The target was 8-oxo-dGTP diphosphatase: MQRVTNCVLHHEDQVLLLQKPRRGWWVAPGGKMESGESVKDSVVREYREETGIYILNPQLKGVFTFIIKEGDQIVQEWMMFTFMADSFTGKNVTESEEGILKWHDVKDVPHLPMAPGDSHILDFMLKGKGLLHGTFTYTPDFELIAYRLDPQGE

The starting design was a 79-residue minibinder: YDRAARRDDADLLREAAGYEARLGKYDAQIKVLEDQLAAAGDDGAARRRIKKALRKVYRPLKPLLKDYVWFVWMHDHDD

Predicted structure:
Amino acid sequence: MQRVTNCVLHHEDQVLLLQKPRRGWWVAPGGKMESGESVKDSVVREYREETGIYILNPQLKGVFTFIIKEGDQIVQEWMMFTFMADSFTGKNVTESEEGILKWHDVKDVPHLPMAPGDSHILDFMLKGKGLLHGTFTYTPDFELIAYRLDPQGE
Amino acid sequence: YDRAARRDDADLLREAAGYEARLGKYDAQIKVLEDQLAAAGDDGAARRRIKKALRKVYRPLKPLLKDYVWFVWMHDHDD
Repeated sequence: MQRVTNCVLHHEDQVLLLQKPRRGWWVAPGGKMESGESVKDSVVREYREETGIYILNPQLKGVFTFIIKEGDQIVQEWMMFTFMADSFTGKNVTESEEGILKWHDVKDVPHLPMAPGDSHILDFMLKGKGLLHGTFTYTPDFELIAYRLDPQGE
Repeated sequence: YDRAARRDDADLLREAAGYEARLGKYDAQIKVLEDQLAAAGDDGAARRRIKKALRKVYRPLKPLLKDYVWFVWMHDHDD
């Protein structure tokens, strides 16, 4: 089973997001966990590789299973471990002409194009307390079929 | 945008097209077999033969689809 780590870096009421080229979706920077790493080692390494930023004291805030179904059959499955951080060192990120990495005001985040389901995760990271657990089930075309969160945003 | 400046994107598009072409070949085979199955009606021997052929198509299709959806997720979503 593949394992993915990412981090929501929240600083001065802004979040740093990455725009992916195919669909123009904004995502929290991260990547695949490598053999022998902890999830925390993975997220610090991946974040630095993608952004040049060294996140400080990232806190695990979400644990998710992503499930791809065709009919009743599970085709693929992976886990995602989402961290949150509010401090960093390293390269300052500036807006580029490509818009690949950008600081967004938190108030603007609900209006950004995102994959179905990611908005629920990001909303919890910015507003919720504690550790979110969940599953997200998609078609092979990445249409959201179902999701379950614990706690359910209550 | 400039294709030369986007070399990694061009490689990703080629890889995506490769997956999609292979998937399309299996989709075409399944369509033919499903039409044959619908046409077979109550002929039990024909239905068994066609279902066996379908299983032979699905066997290589399943790992291909597994790899494709991971590939698409990696390039449309955060890793």

The site on the target combined a sheet bearing Val4, Val75 and Trp78, a neighbouring loop with Phe142, a basic stretch from Lys20 to Arg23, and an acidic loop from Glu95 to Glu98. All structures and all effects on binding were computed, not measured. Each variant made substitutions in the current lead, the best binder up to that point.

## Positions 65 and 66

Changing Leu65 to Met and Lys66 to Glu weakened predicted binding. The pair altered a hydrophobic side chain and reversed a charge in the binder's second helix. Neither the start nor the variant could be placed reliably on the target, so contacts offered no explanation.

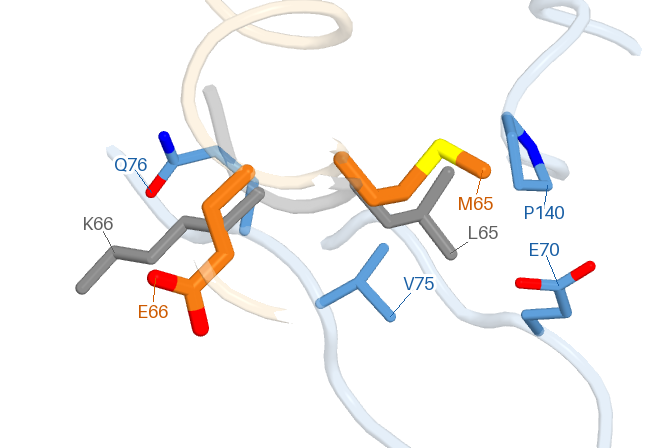
Leu65 to Met and Lys66 to Glu near target Glu70, Val75, Gln76 and Pro140, with old side chains gray, new ones orange and target residues blue. Here and below, any dashes link polar atoms that lie close in one sampled model; the text follows the consensus of the predictions, so the two can differ.

## Positions 73 and 79

With Trp73 to Phe and Asp79 to Arg, the modelled interface was about as good as that of the start. A smaller ring in the second helix and a positive terminal side chain left the binder's placement uncertain, and neither was kept.

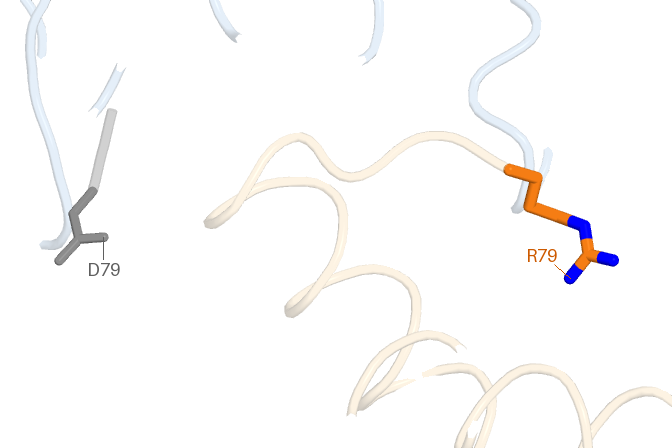
Asp79 to Arg, with the old binder overlaid on the new pose and no target residue near enough to draw.

## Positions 70 and 74

The binder bearing Trp70 to Ser and Met74 to Gln was predicted to engage the target less tightly than the start. Loss of hydrophobic surface from the second helix may have been responsible, although no dependable pose was available to support this.

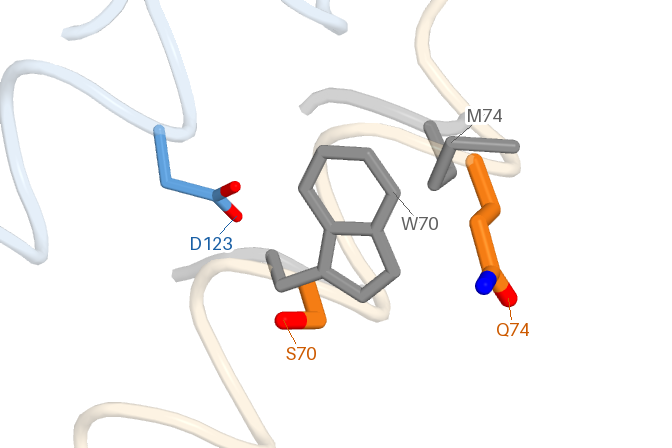
Trp70 to Ser and Met74 to Gln near target Asp123, with the old binder overlaid on the new pose.

## Position 78

The effect of Asp78 to Phe was to strengthen predicted binding. The binder now took a defined pose, in which Phe78, ending the second helix, lay against target Val4, Asn6, Pro29, Gly30 and Gly31 and made a backbone hydrogen bond to target Lys20. Glycines leave the main chain exposed, and this surface probably suited a flat ring better than a carboxylate. The variant became the current lead.

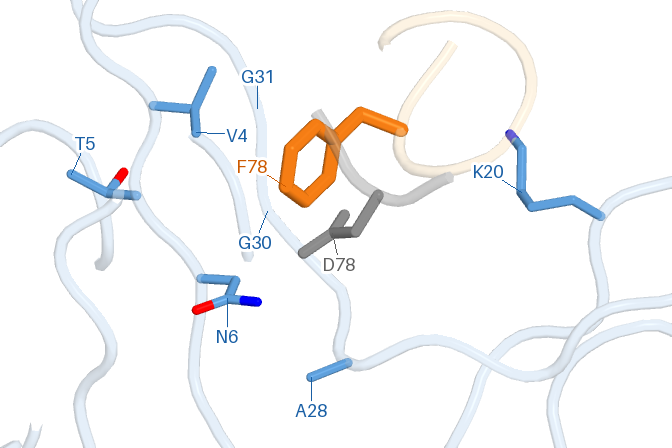
Asp78 to Phe among target Val4, Asn6, Lys20, Gly30 and Gly31.

## Position 66

For Lys66 to Leu, the computed interface was far worse than that of the current lead. Lys66 had rested against target Gln76, with a backbone hydrogen bond to it; with leucine, the pose became uncertain. A long, flexible side chain with a charged tip may fit this polar neighbour better than a branched hydrocarbon.

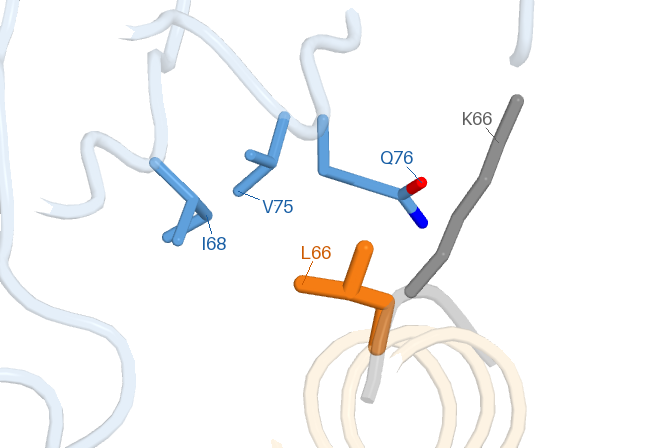
Lys66 to Leu beside target Ile68, Val75 and Gln76.

## Positions 78 and 79

The binder carrying Phe78 to Leu and Asp79 to Leu was expected to bind less tightly than the current lead. Leu78 retained target Val4, Gly30 and Gly31 but lost Asn6 and Pro29. Leu79 removed a like charge near target Glu50 and took over the backbone bond to target Lys20. Those changes at the terminus looked favorable, leaving the missing ring as the likelier cause.

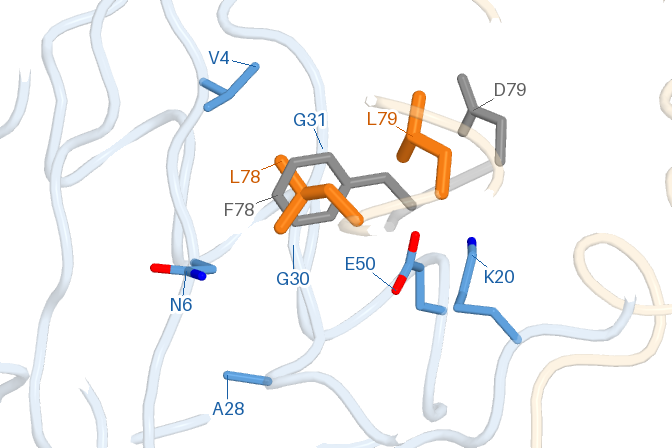
Phe78 to Leu and Asp79 to Leu near target Val4, Asn6, Lys20, Gly31 and Glu50.

## Positions 61 and 62

Changing Leu61 to Tyr and Lys62 to Tyr greatly strengthened predicted binding. Neither original residue had made steady contact. Tyr61 now leaned on target Glu70 and hydrogen-bonded to it, Tyr62 covered target Gln73 and Val75, and binder Val69 reached target Phe142. Broad rings with polar tips apparently extended the second helix's grip over this partly polar surface. Both were carried forward, their separate shares unknown.

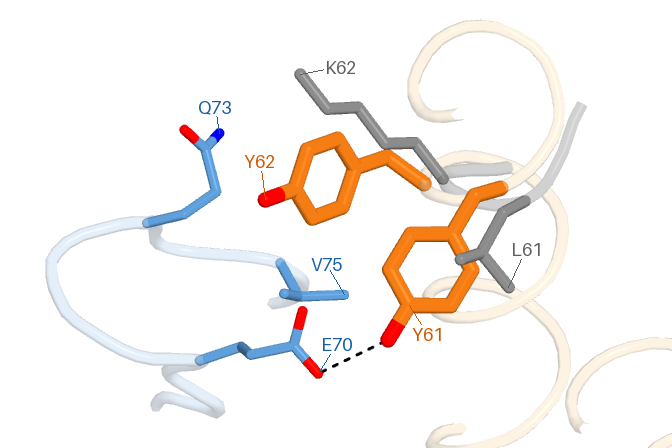
Leu61 to Tyr and Lys62 to Tyr with target Glu70, Gln73 and Val75.

## Positions 20 and 68

With Glu20 to Asp and Tyr68 to Ala, the modelled interface roughly equalled that of the current lead, which was retained. Position 20, in the first helix, gave up only a glancing contact with target Arg22, and position 68 had no steady partner in either form. Binder Val69 lost target Phe142, while binder Tyr1 gained target Glu98.

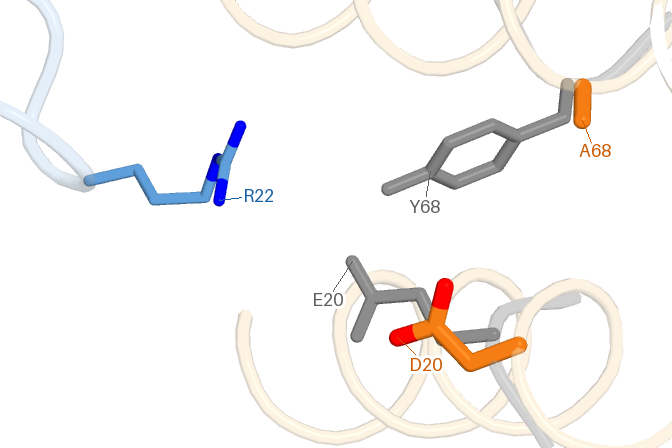
Glu20 to Asp and Tyr68 to Ala, shown with target Arg22.

## Positions 62 and 79

The binder bearing Tyr62 to Val and Asp79 to Thr was predicted to hold the target less tightly than the current lead. Valine only grazed target Gln73 and Val75, suggesting that it lacked the ring's reach. Thr79 exchanged a backbone bond to target Lys20 for hydrogen bonds to target Glu50, so either substitution could have contributed.

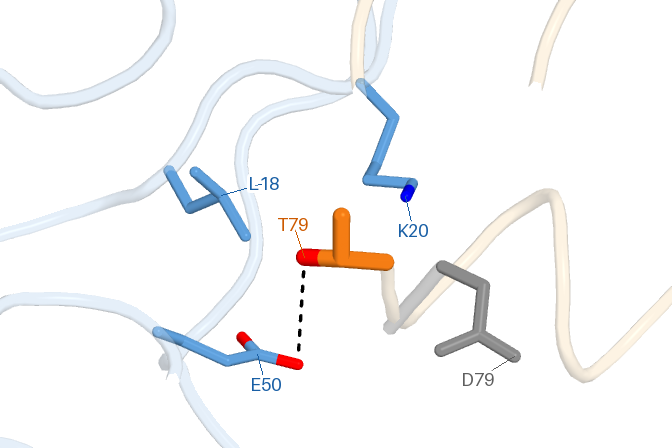
Asp79 to Thr near target Leu18, Lys20 and Glu50.

## Positions 2 and 9

Together, Asp2 to Ser and Asp9 to Leu strengthened predicted binding. Unlike Asp2, Ser2 settled against target Glu95 with a backbone hydrogen bond. Leu9, in the first helix, kept target Pro21 and added Arg22, while binder Tyr1 gained target Gln19, Lys20 and Pro21. Shedding negative charge plausibly eased the approach to the target's acidic loop. Both substitutions were kept.

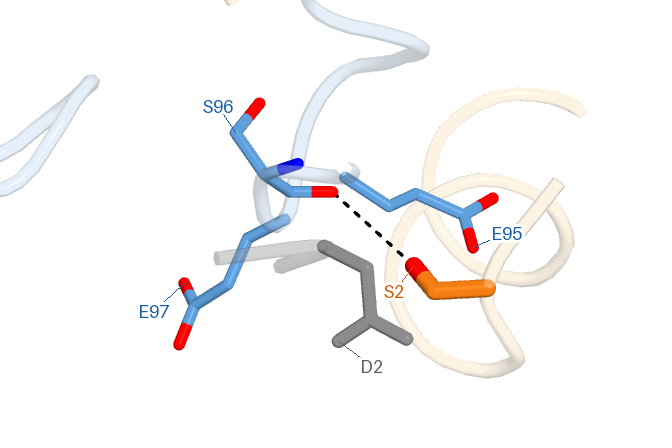
Asp2 to Ser beside target Glu95, Ser96 and Glu97, with the old binder overlaid on the new pose.

## Positions 1 and 73

For Tyr1 to Ser with Trp73 to Phe, the computed interface was worse than that of the current lead. Tyr1 had hydrogen-bonded to target Gln19 and nestled among target Lys20, Pro21, Gly99 and Ile100; serine held none of these. Phe73 preserved the contacts with target Val4, Trp78 and Phe142, pointing to position 1 as the probable source of the loss.

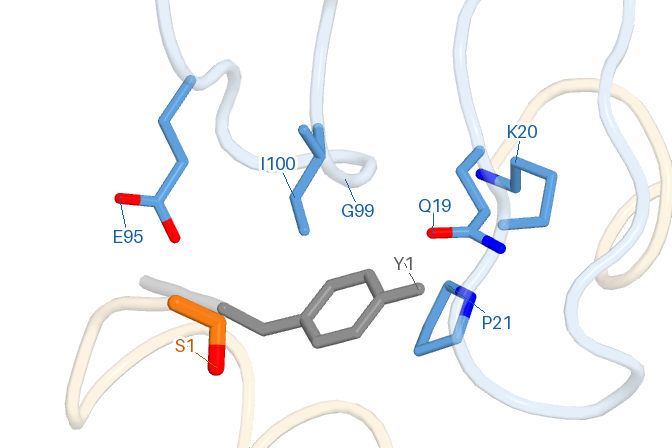
Tyr1 to Ser among target Gln19, Lys20, Pro21, Gly99 and Ile100.

## Positions 4 and 73

The binder carrying Ala4 to Tyr and Trp73 to Ile was expected to bind far less tightly than the current lead. Position 4, in the first helix, lost target Glu97, and Ile73 kept target Trp78 and Phe142 but lost Val4. Although contacts formed elsewhere, binder Tyr1 left target Gln19, Lys20 and Pro21. Bulk at position 4 may have dislodged the binder's N-terminus.

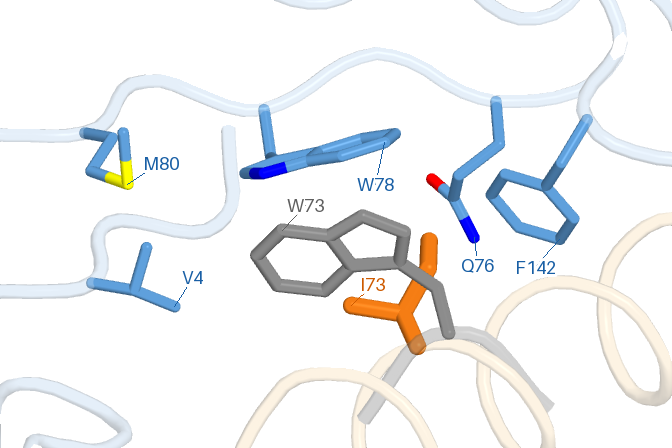
Trp73 to Ile near target Val4, Trp78, Met80 and Phe142.

## Positions 4 and 69

Changing Ala4 to Leu and Val69 to Leu sharply weakened predicted binding. Leu69 met the same target residues as valine: Ile68, Gln76, Pro140 and Phe142. Position 4 again lost target Glu97, and binder Tyr1 lost the same three partners. The recurrence supported, without isolating, a need for a small side chain at position 4.

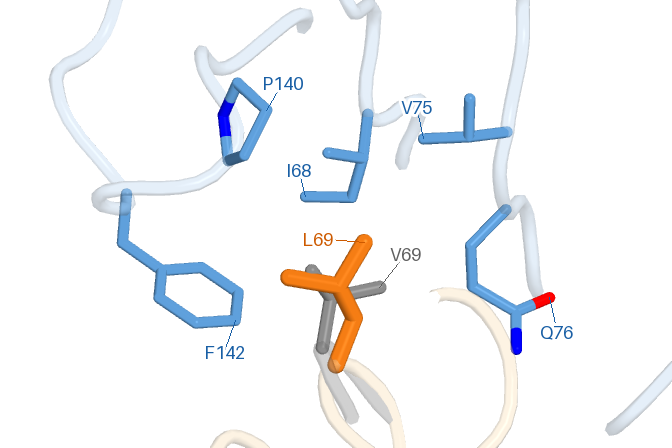
Val69 to Leu among target Ile68, Gln76, Pro140 and Phe142.

## Position 76

With Asp76 to Lys, the modelled interface was far worse than that of the current lead. Asp76, late in the second helix, had formed a salt bridge with target Arg22 and touched target Trp25. Lysine merely brushed target Lys20 and Pro21, the pose shifted, and binder Tyr1 lost contacts. The basic stretch probably repelled the new positive charge.

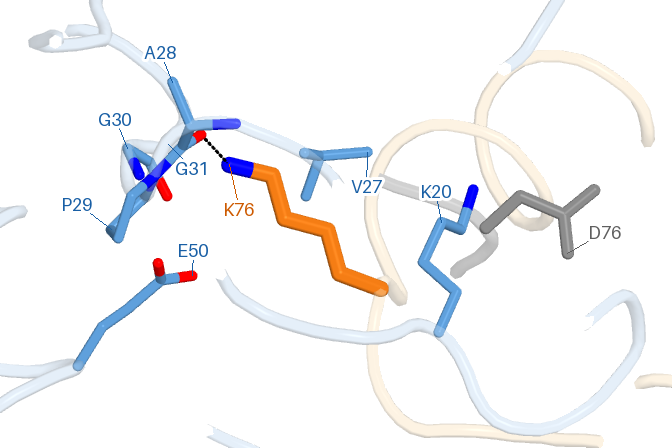
Asp76 to Lys, shown with target Lys20, Val27 to Gly31, and Glu50.

## Positions 1 and 78

The binder bearing Tyr1 to Lys and Phe78 to His was predicted to engage the target less tightly than the current lead. Lys1 found no lasting partner, and the more polar His78 stayed on target Gly30 and Gly31 but lost Val4 and Asn6. New contacts elsewhere apparently could not offset losses at both ends of the binder.

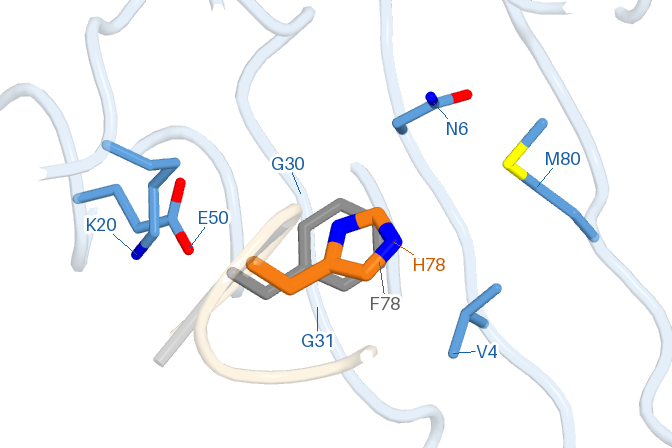
Phe78 to His near target Val4, Asn6, Lys20, Gly30 and Gly31.

## Positions 8 and 12

The joint effect of Asp8 to Lys and Leu12 to Phe was to strengthen predicted binding. Asp8 had only skimmed target Glu97, whereas Lys8 formed salt bridges with target Glu97 and Glu98. Phe12, like leucine, lay against target Arg22, which binder His75 now also reached. Charge complementarity was the most evident explanation, though the ring may have helped. Both were carried forward.

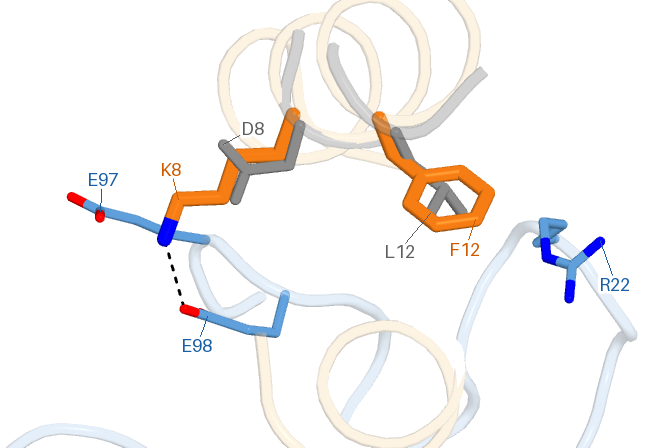
Asp8 to Lys and Leu12 to Phe with target Arg22, Glu97 and Glu98.

## Positions 13 and 73

For Leu13 to Gln with Trp73 to Tyr, the computed interface was about equal to that of the current lead, which stood. Gln13 gave up a marginal contact with target Arg22. Tyr73 lost target Val4 and Met80 but kept Trp78 and Phe142, and a new hydrogen bond to target Trp78 perhaps compensated.

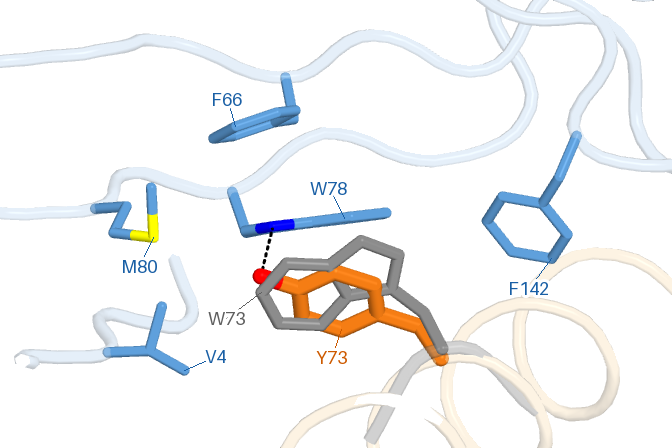
Trp73 to Tyr among target Val4, Phe66, Trp78, Met80 and Phe142.

## What the target favored

The best design, predicted to bind far better than the start, had acquired Ser2, Lys8, Leu9, Phe12, Tyr61, Tyr62 and Phe78: YSRAARRKLADFLREAAGYEARLGKYDAQIKVLEDQLAAAGDDGAARRRIKKALRKVYRPYYPLLKDYVWFVWMHDHFD

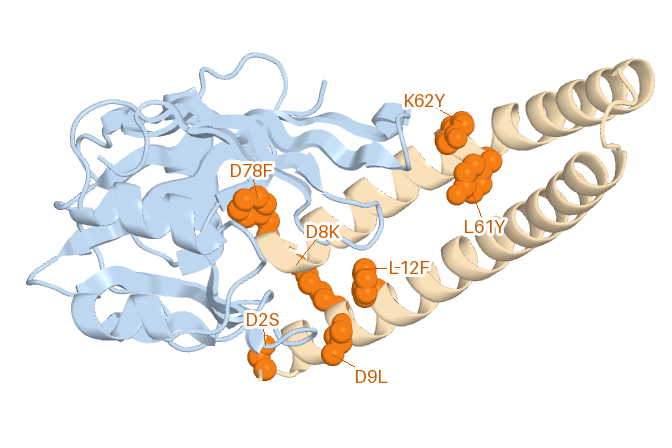
The final complex, with the target pale blue, the binder pale orange and side chains differing from the start as orange spheres.

Along the binder's second helix, the predictions favored phenylalanine at 78 over the target's glycines, an acid at 76 facing target Arg22, and lysine at 66 beside target Gln76, each supported by a single substitution. Paired substitutions supported tyrosines at 61 and 62 and suggested that position 73 accepted several aromatic rings.

Near the binder's N-terminus, also on paired evidence, they favored tyrosine at 1, small neutral residues at 2 and 4, a positive charge at 8 facing the acidic loop, and hydrophobic residues at 9 and 12 against target Arg22. They disfavored bulk at 4, leucine at 66, positive charge at 76, and smaller or nonaromatic replacements for the rings at 1, 62, 70 and 78.